Redesigning a minibinder against a tetratricopeptide repeat protein

The target was a tetratricopeptide repeat protein from Succinimonas amylolytica.

Target sequence: MYDESGCFNLGHLYINGHGVRQDYQQAGTYFEKACNLSNGSVCIFIGNLYADGQGVKQDYHQAKTYYEKACNLNYGLGCRYLGNLYENGEGVRQNYQTAKEYYGKACDLGHQGGCDIYRELKQKGY

Starting binder sequence: MSIKEKLLERIAKAPINEENYFLLLIIAYKIERFEKKGNEKLAEEIFAAINKILDKYGEEAGKNPEKQKEMKEKLDEILDKLRKIKK

Predicted structure:
Amino acid sequence: MYDESGCFNLGHLYINGHGVRQDYQQAGTYFEKACNLSNGSVCIFIGNLYADGQGVKQDYHQAKTYYEKACNLNYGLGCRYLGNLYENGEGVRQNYQTAKEYYGKACDLGHQGGCDIYRELKQKGY
Amino acid sequence: MSIKEKLLERIAKAPINEENYFLLLIIAYKIERFEKKGNEKLAEEIFAAINKILDKYGEEAGKNPEKQKEMKEKLDEILDKLRKIKK
């Protein structure tokens, strides 16, 4: 069974081209394995690649899927980015109440930026 | 070498924990977007801030949980500032 750190390191080498030809599809395969092995930090990174269209076609629905995985693994930054999607209506119908709830979860998980945004939305009546 | 490539090269050599490593990757790719949109001054300012963080924490954040947490807080602060900047 492959170590999630080993899959991460190989994906990093392919995306940067260190010792191998740069290959975004192969990097994606290695990062996908690491996320599937419950590495929430890698899930967040993959989500950002999809949200920004880096090495893959931009796809907010896919970004949402990976942020959900990270948030469900209790990675506060994943909850924070999921809140961003609802706040901005990216890949989902815009919903400030749902965004606030995800920011609150990010805050509870120790992400201070989530706390600050949660407070801002609460003060606005959400 | 682009500012993103300089940052990626530096973080590849740094003994940092996995969570802070991914925070730095996220920042590196946001720097690339700023460079491509012609906002090179902002990209340089972010890179300078990251270098100060790596100078202060980069040798200890691979081993010391308290330093890992301090580094994470600094990187989160940068990411929150970047949230306010339109893509």

All structures and binding effects here are computed predictions, not experimental measurements.

The first trial, Phe22Ala, left predicted binding about the same. Phenylalanine in the binder's second helix had rested against the target's Phe8, Ser41, Val42 and Phe45, whereas alanine reached only the first two. Binder Ile26 picked up target Ile44 and Phe45, perhaps compensating. The starting design remained the current lead.

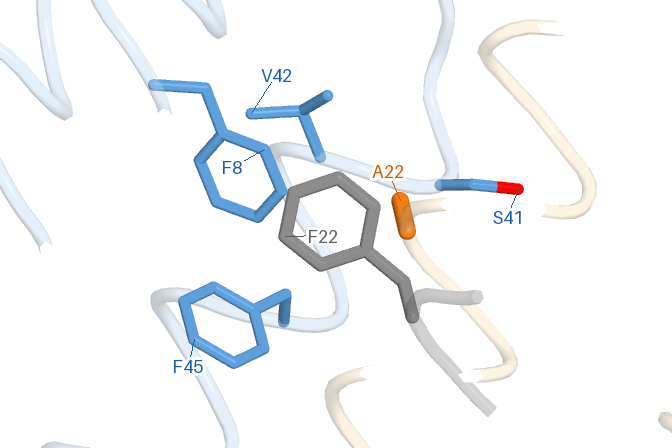
Phe22Ala beside target Phe8, Ser41, Val42 and Phe45, with the old side chain gray, the new one orange and target residues blue. Dashes in these pictures mark polar contacts in a single prediction; the text follows the consensus of the predictions, so the two can differ.

Arg33Asp also made no real difference to predicted binding and was not kept. Arginine had lain against the target's Asp52, while the shorter aspartate only grazed target Gln54. The arginine contact seemed dispensable at this stage.

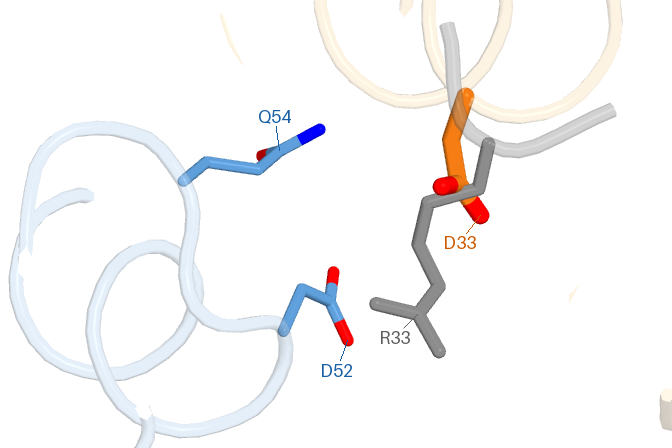
Arg33Asp with target Asp52 and Gln54.

Asp76Glu was predicted to improve binding. Aspartate in the binder's fourth helix had touched the target's His111, and glutamate kept that contact while adding a hydrogen bond. One extra carbon probably brought the carboxylate within reach of the histidine. This became the current lead.

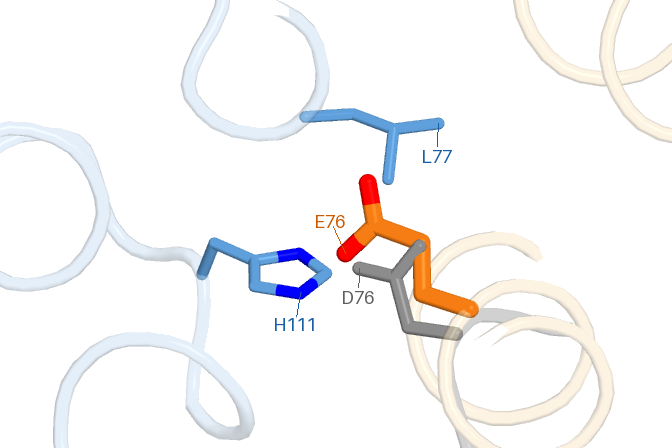
Asp76Glu with target Leu77 and His111.

With Glu19Trp, binding was predicted to suffer, and the swap was dropped. Both side chains merely brushed the target's Ser41 and Tyr75, so the large ring gained nothing. The contacts did not explain the loss.

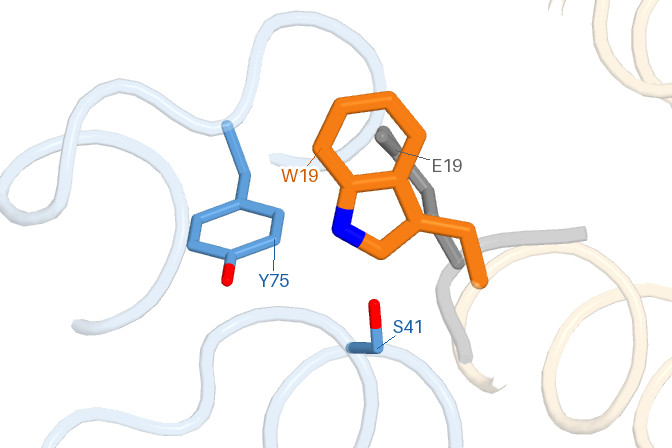
Glu19Trp with target Ser41 and Tyr75.

The next trial combined Phe22Leu, Ile26Asp, Glu32Val and Asp80Ala, which were predicted to impair binding. Leucine kept the phenylalanine's partners, and position 32 stayed peripheral. The new Asp26 hydrogen-bonded to target Asn48 but put a negative charge near target Asp52. Ala80 gave up a salt bridge to target Arg80 and a hydrogen bond to target His111. Either charge change could have hurt, and the set was discarded.

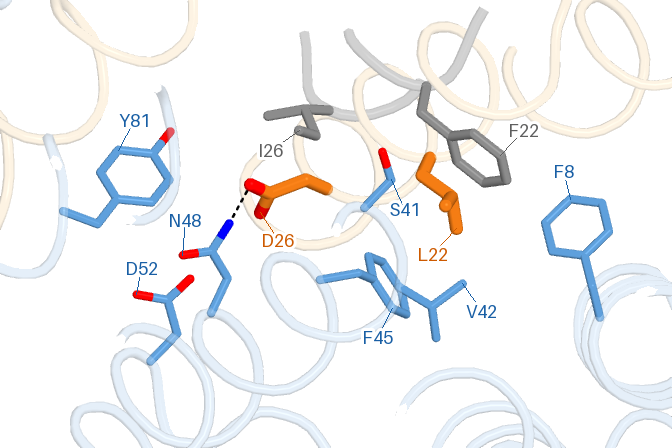
Phe22Leu and Ile26Asp with target Phe8, Phe45, Asn48 and Asp52.

Glu76Leu was likewise predicted to impair binding, leaving glutamate in place. Leucine touched the target's Leu77 and His111 but could not hydrogen-bond to the histidine. That suggested the polar bond was worth more here than added nonpolar contact.

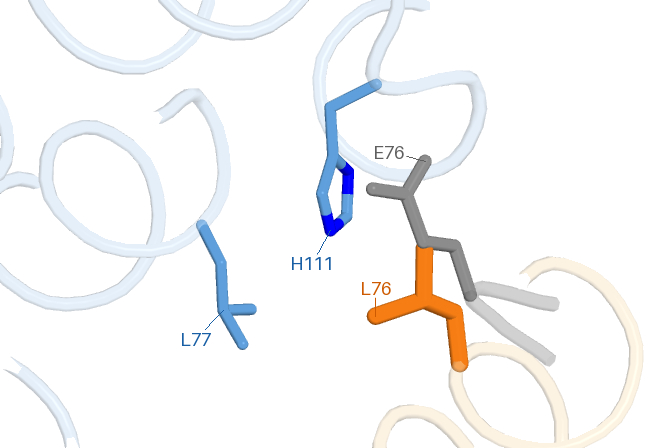
Glu76Leu with target Leu77 and His111.

Together, Tyr29Asp, Glu76His, Leu79Trp and Arg83Ser were predicted to impair binding severely and were rejected. The variant could not be placed reliably on the target, so its contacts were unknown. Binder Tyr29 had covered target Phe45, Leu49 and Gln54, a largely nonpolar patch ill suited to aspartate, but no single swap could be blamed.

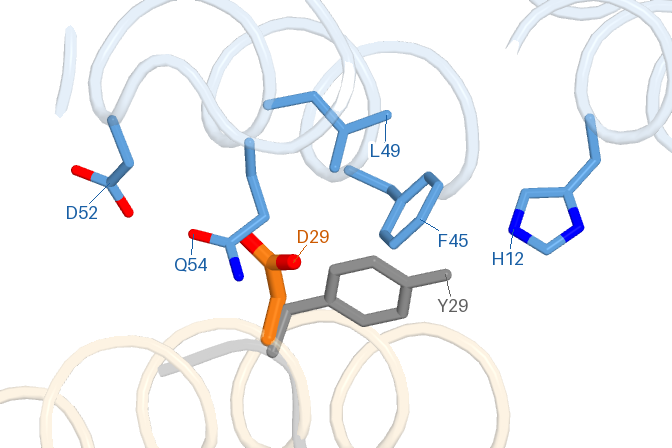
Tyr29Asp, laid onto the earlier design's pose, with target His12, Phe45, Leu49, Asp52 and Gln54.

Leu23Glu, Ile26Val, Tyr29Thr and Glu32Ile brought a large predicted loss of binding and were not carried forward. Glu23 stayed marginal, Val26 still met target Phe45, and Ile32 leaned on target Gln54. Thr29 kept Phe45 but lost the target's Leu49 and Gln54, and binder Glu76 lost its bond to target His111. Removing the tyrosine ring was a plausible cause, though it was not tested alone.

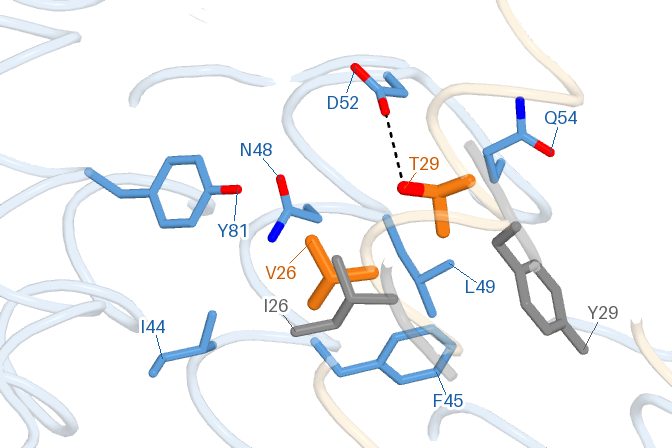
Tyr29Thr and Ile26Val with target Phe45, Leu49 and Gln54.

Arg83Leu was predicted to improve binding greatly. In the binder's fourth helix, arginine had formed a salt bridge with target Glu87 but sat close to the positively charged target Arg80. Leucine gave up the bridge, stayed against target Arg80 and Asn84, and added target Tyr81. Relief from repulsion and better nonpolar packing probably outweighed the lost ion pair. This variant took over as the current lead.

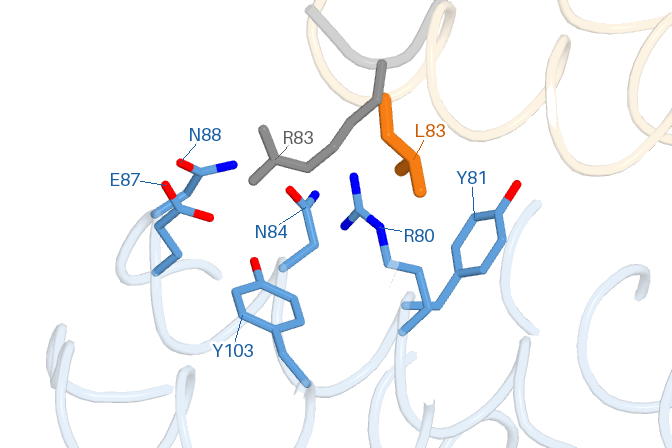
Arg83Leu with target Arg80, Tyr81, Asn84 and Glu87.

The combination of Tyr21Arg, Phe22Ala, Ile26Thr and Leu82Ile was predicted to improve binding further, and all four entered the current lead. Arg21 lost the tyrosine's hold on target Phe8 and His12, Ala22 touched only target Ser41 and Val42, and Thr26 met target Asn48 instead of Ile44 and Phe45. Position 82 stayed off the interface. Meanwhile, binder Leu23 reached target Ser41, Leu25 reached Phe8, and Tyr29 hydrogen-bonded to His12. Smaller side chains may have let the second helix settle differently, but the gain belonged to the group.

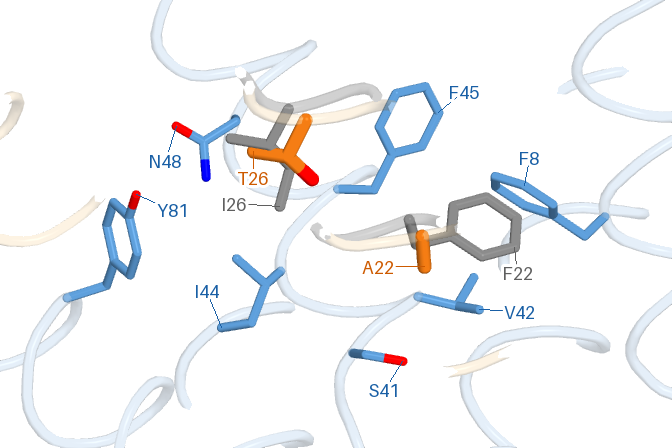
Phe22Ala and Ile26Thr with target Ser41, Val42, Phe45 and Asn48.

Predicted binding was essentially unchanged by Leu42Ile, which was not adopted. Neither side chain, in the binder's third helix, made lasting contact with the target.

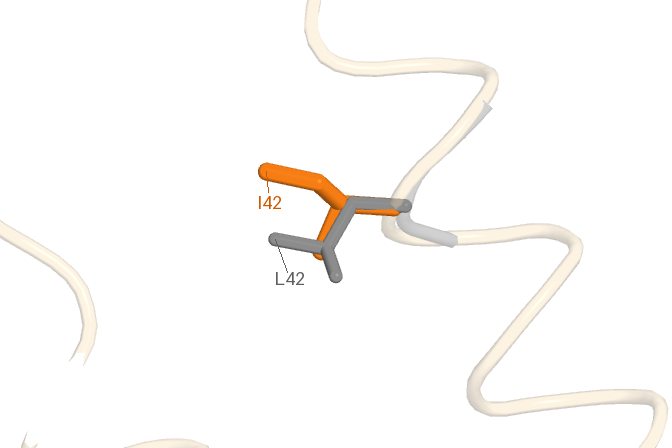
Leu42Ile, with no target residue near enough to draw.

Leu83Trp was predicted to impair binding, so leucine stayed. Tryptophan still lay against target Arg80 and Asn84, even hydrogen-bonding to the latter, but lost target Tyr81. The salt bridge from binder Arg33 to target Asp52 also disappeared. The ring may have been too bulky to sit where leucine did.

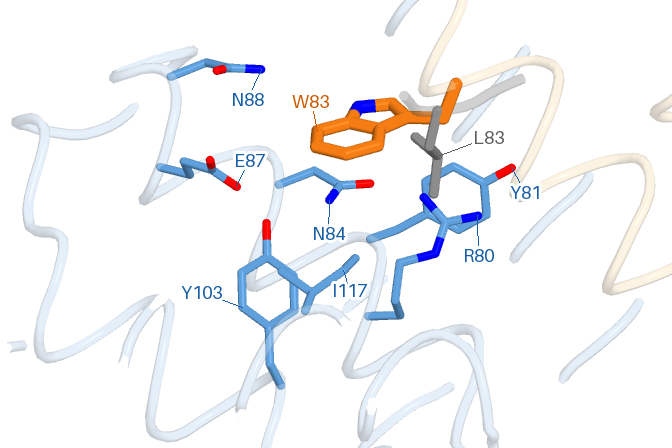
Leu83Trp with target Arg80, Tyr81 and Asn84.

Ala22Tyr, Thr26Trp, Arg33Asn and Lys87Tyr were predicted to impair binding sharply and were set aside. Tyr22 reached the target's Glu4 and Phe8, and Trp26 spread across its Ile44, Phe45, Asn48, Leu77 and Tyr81. However, Asn33 lost the salt bridge to target Asp52, binder Lys84 lost one to target Glu120, and Tyr87 hardly engaged. The two large rings on the second helix may have disturbed the fit despite their wider contacts.

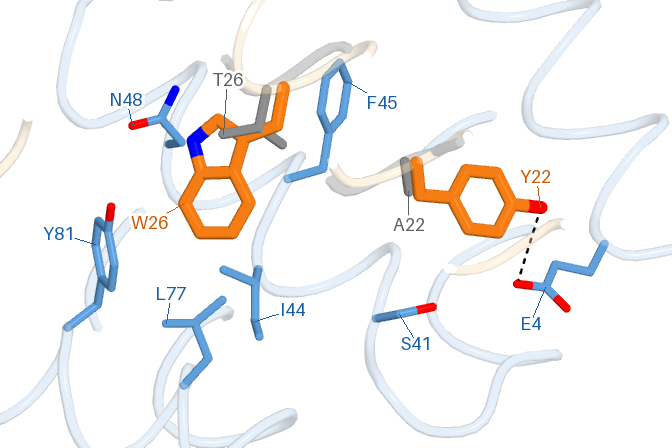
Ala22Tyr and Thr26Trp with target Glu4, Ile44, Phe45, Asn48 and Tyr81.

Lys72Ala had little effect on predicted binding, and the current lead stood. Alanine lost the lysine's contact with target Tyr75, but binder Glu19 hydrogen-bonded to that tyrosine, possibly making up the difference.

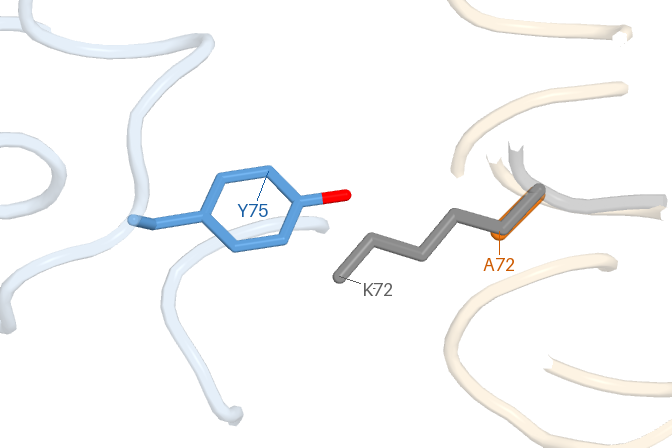
Lys72Ala with target Tyr75.

Lys84Gln, in the binder's terminal loop, also left predicted binding about level and was not kept. Lysine's salt bridge to target Glu120 gave way to glancing contacts with target Arg80 and Ile117. That bridge apparently contributed little.

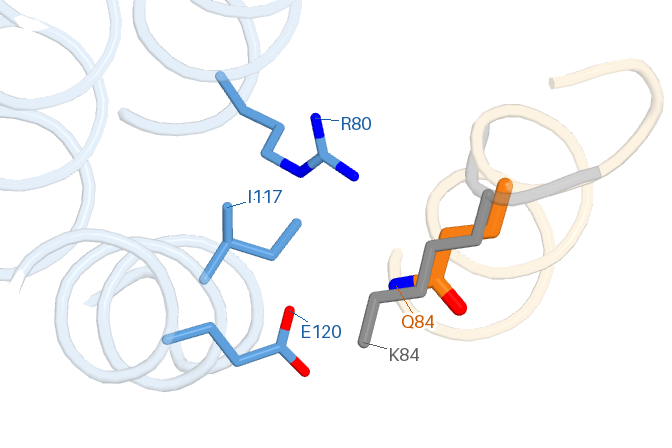
Lys84Gln with target Arg80, Ile117 and Glu120.

Leu83Arg was predicted to impair binding heavily, and leucine was retained. Arginine touched target Tyr81 and hydrogen-bonded to target Asn84, but again placed a positive charge beside target Arg80. This supported repulsion as the reason arginine fared poorly here.

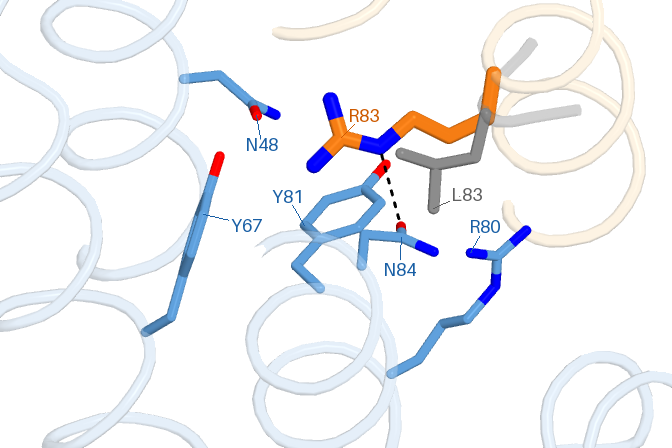
Leu83Arg with target Arg80, Tyr81 and Asn84.

For Ala22Met, Tyr29Thr, Arg33Tyr and Lys72Phe, the prediction was much weaker binding, and none was kept. Met22 extended to target Phe8, Phe31 and Phe45, and Phe72 still met target Tyr75. Thr29 held target Phe45 and Leu49 but lost His12, while Tyr33 touched target Asp52 without a salt bridge. Binder Lys30 also lost its hydrogen bond to target Asn48. These polar losses may have outweighed the extra packing.

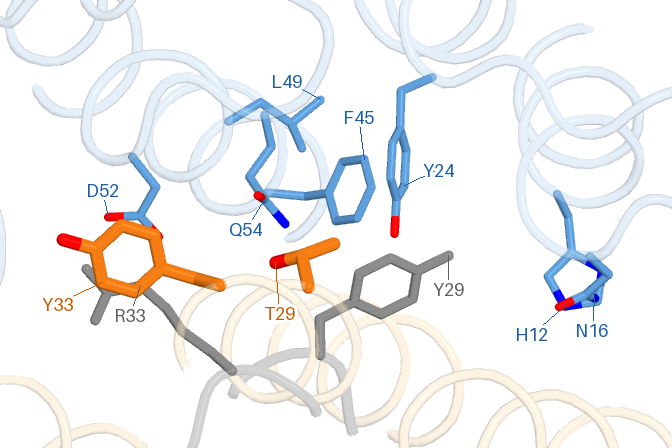
Tyr29Thr and Arg33Tyr with target His12, Phe45, Leu49, Asp52 and Gln54.

The best design overall carried Tyr21Arg, Phe22Ala, Ile26Thr, Asp76Glu, Leu82Ile and Arg83Leu. It was predicted to bind far better than the start, with a confidently modelled interface.

Final binder sequence: MSIKEKLLERIAKAPINEENRALLLTIAYKIERFEKKGNEKLAEEIFAAINKILDKYGEEAGKNPEKQKEMKEKLEEILDKILKIKK

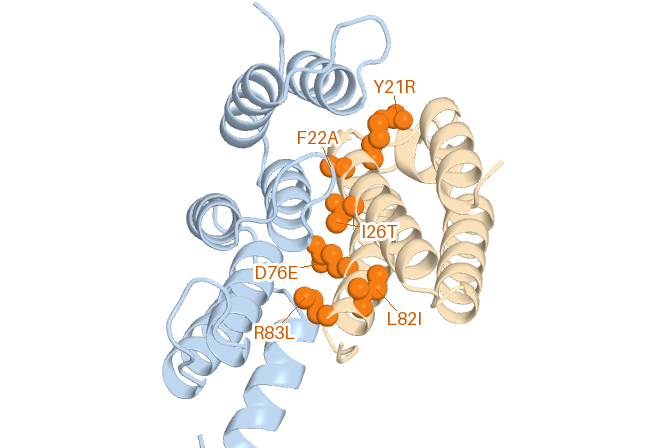
The final complex, with the target pale blue, the binder pale orange and side chains that differ from the start as orange spheres.

On the binder's fourth helix, the predictions favored a medium-sized nonpolar residue at 83, with leucine against target Arg80, Tyr81 and Asn84, over positive charge or a bulky ring. At 76 they favored glutamate, long and polar enough to hydrogen-bond to target His111. Binder Asp80, paired with target Arg80, also looked worth keeping, although it was only changed in a group.

On the second helix, the favored design had Leu25 against target Phe8 and Phe45, and Tyr29 spanning target His12, Phe45, Leu49 and Gln54. Every variant lacking that tyrosine was predicted to bind far worse, always alongside other swaps. Small residues at 22 and 26 sufficed, while Lys30 and Arg33 complemented target Asp52, though an early swap of Arg33 was neutral. Binder Lys72 and Lys84 were replaceable. Overall, the predictions favored keeping the tyrosine and the bond to target His111, while avoiding positive charge beside target Arg80 and bulk added merely to touch more surface.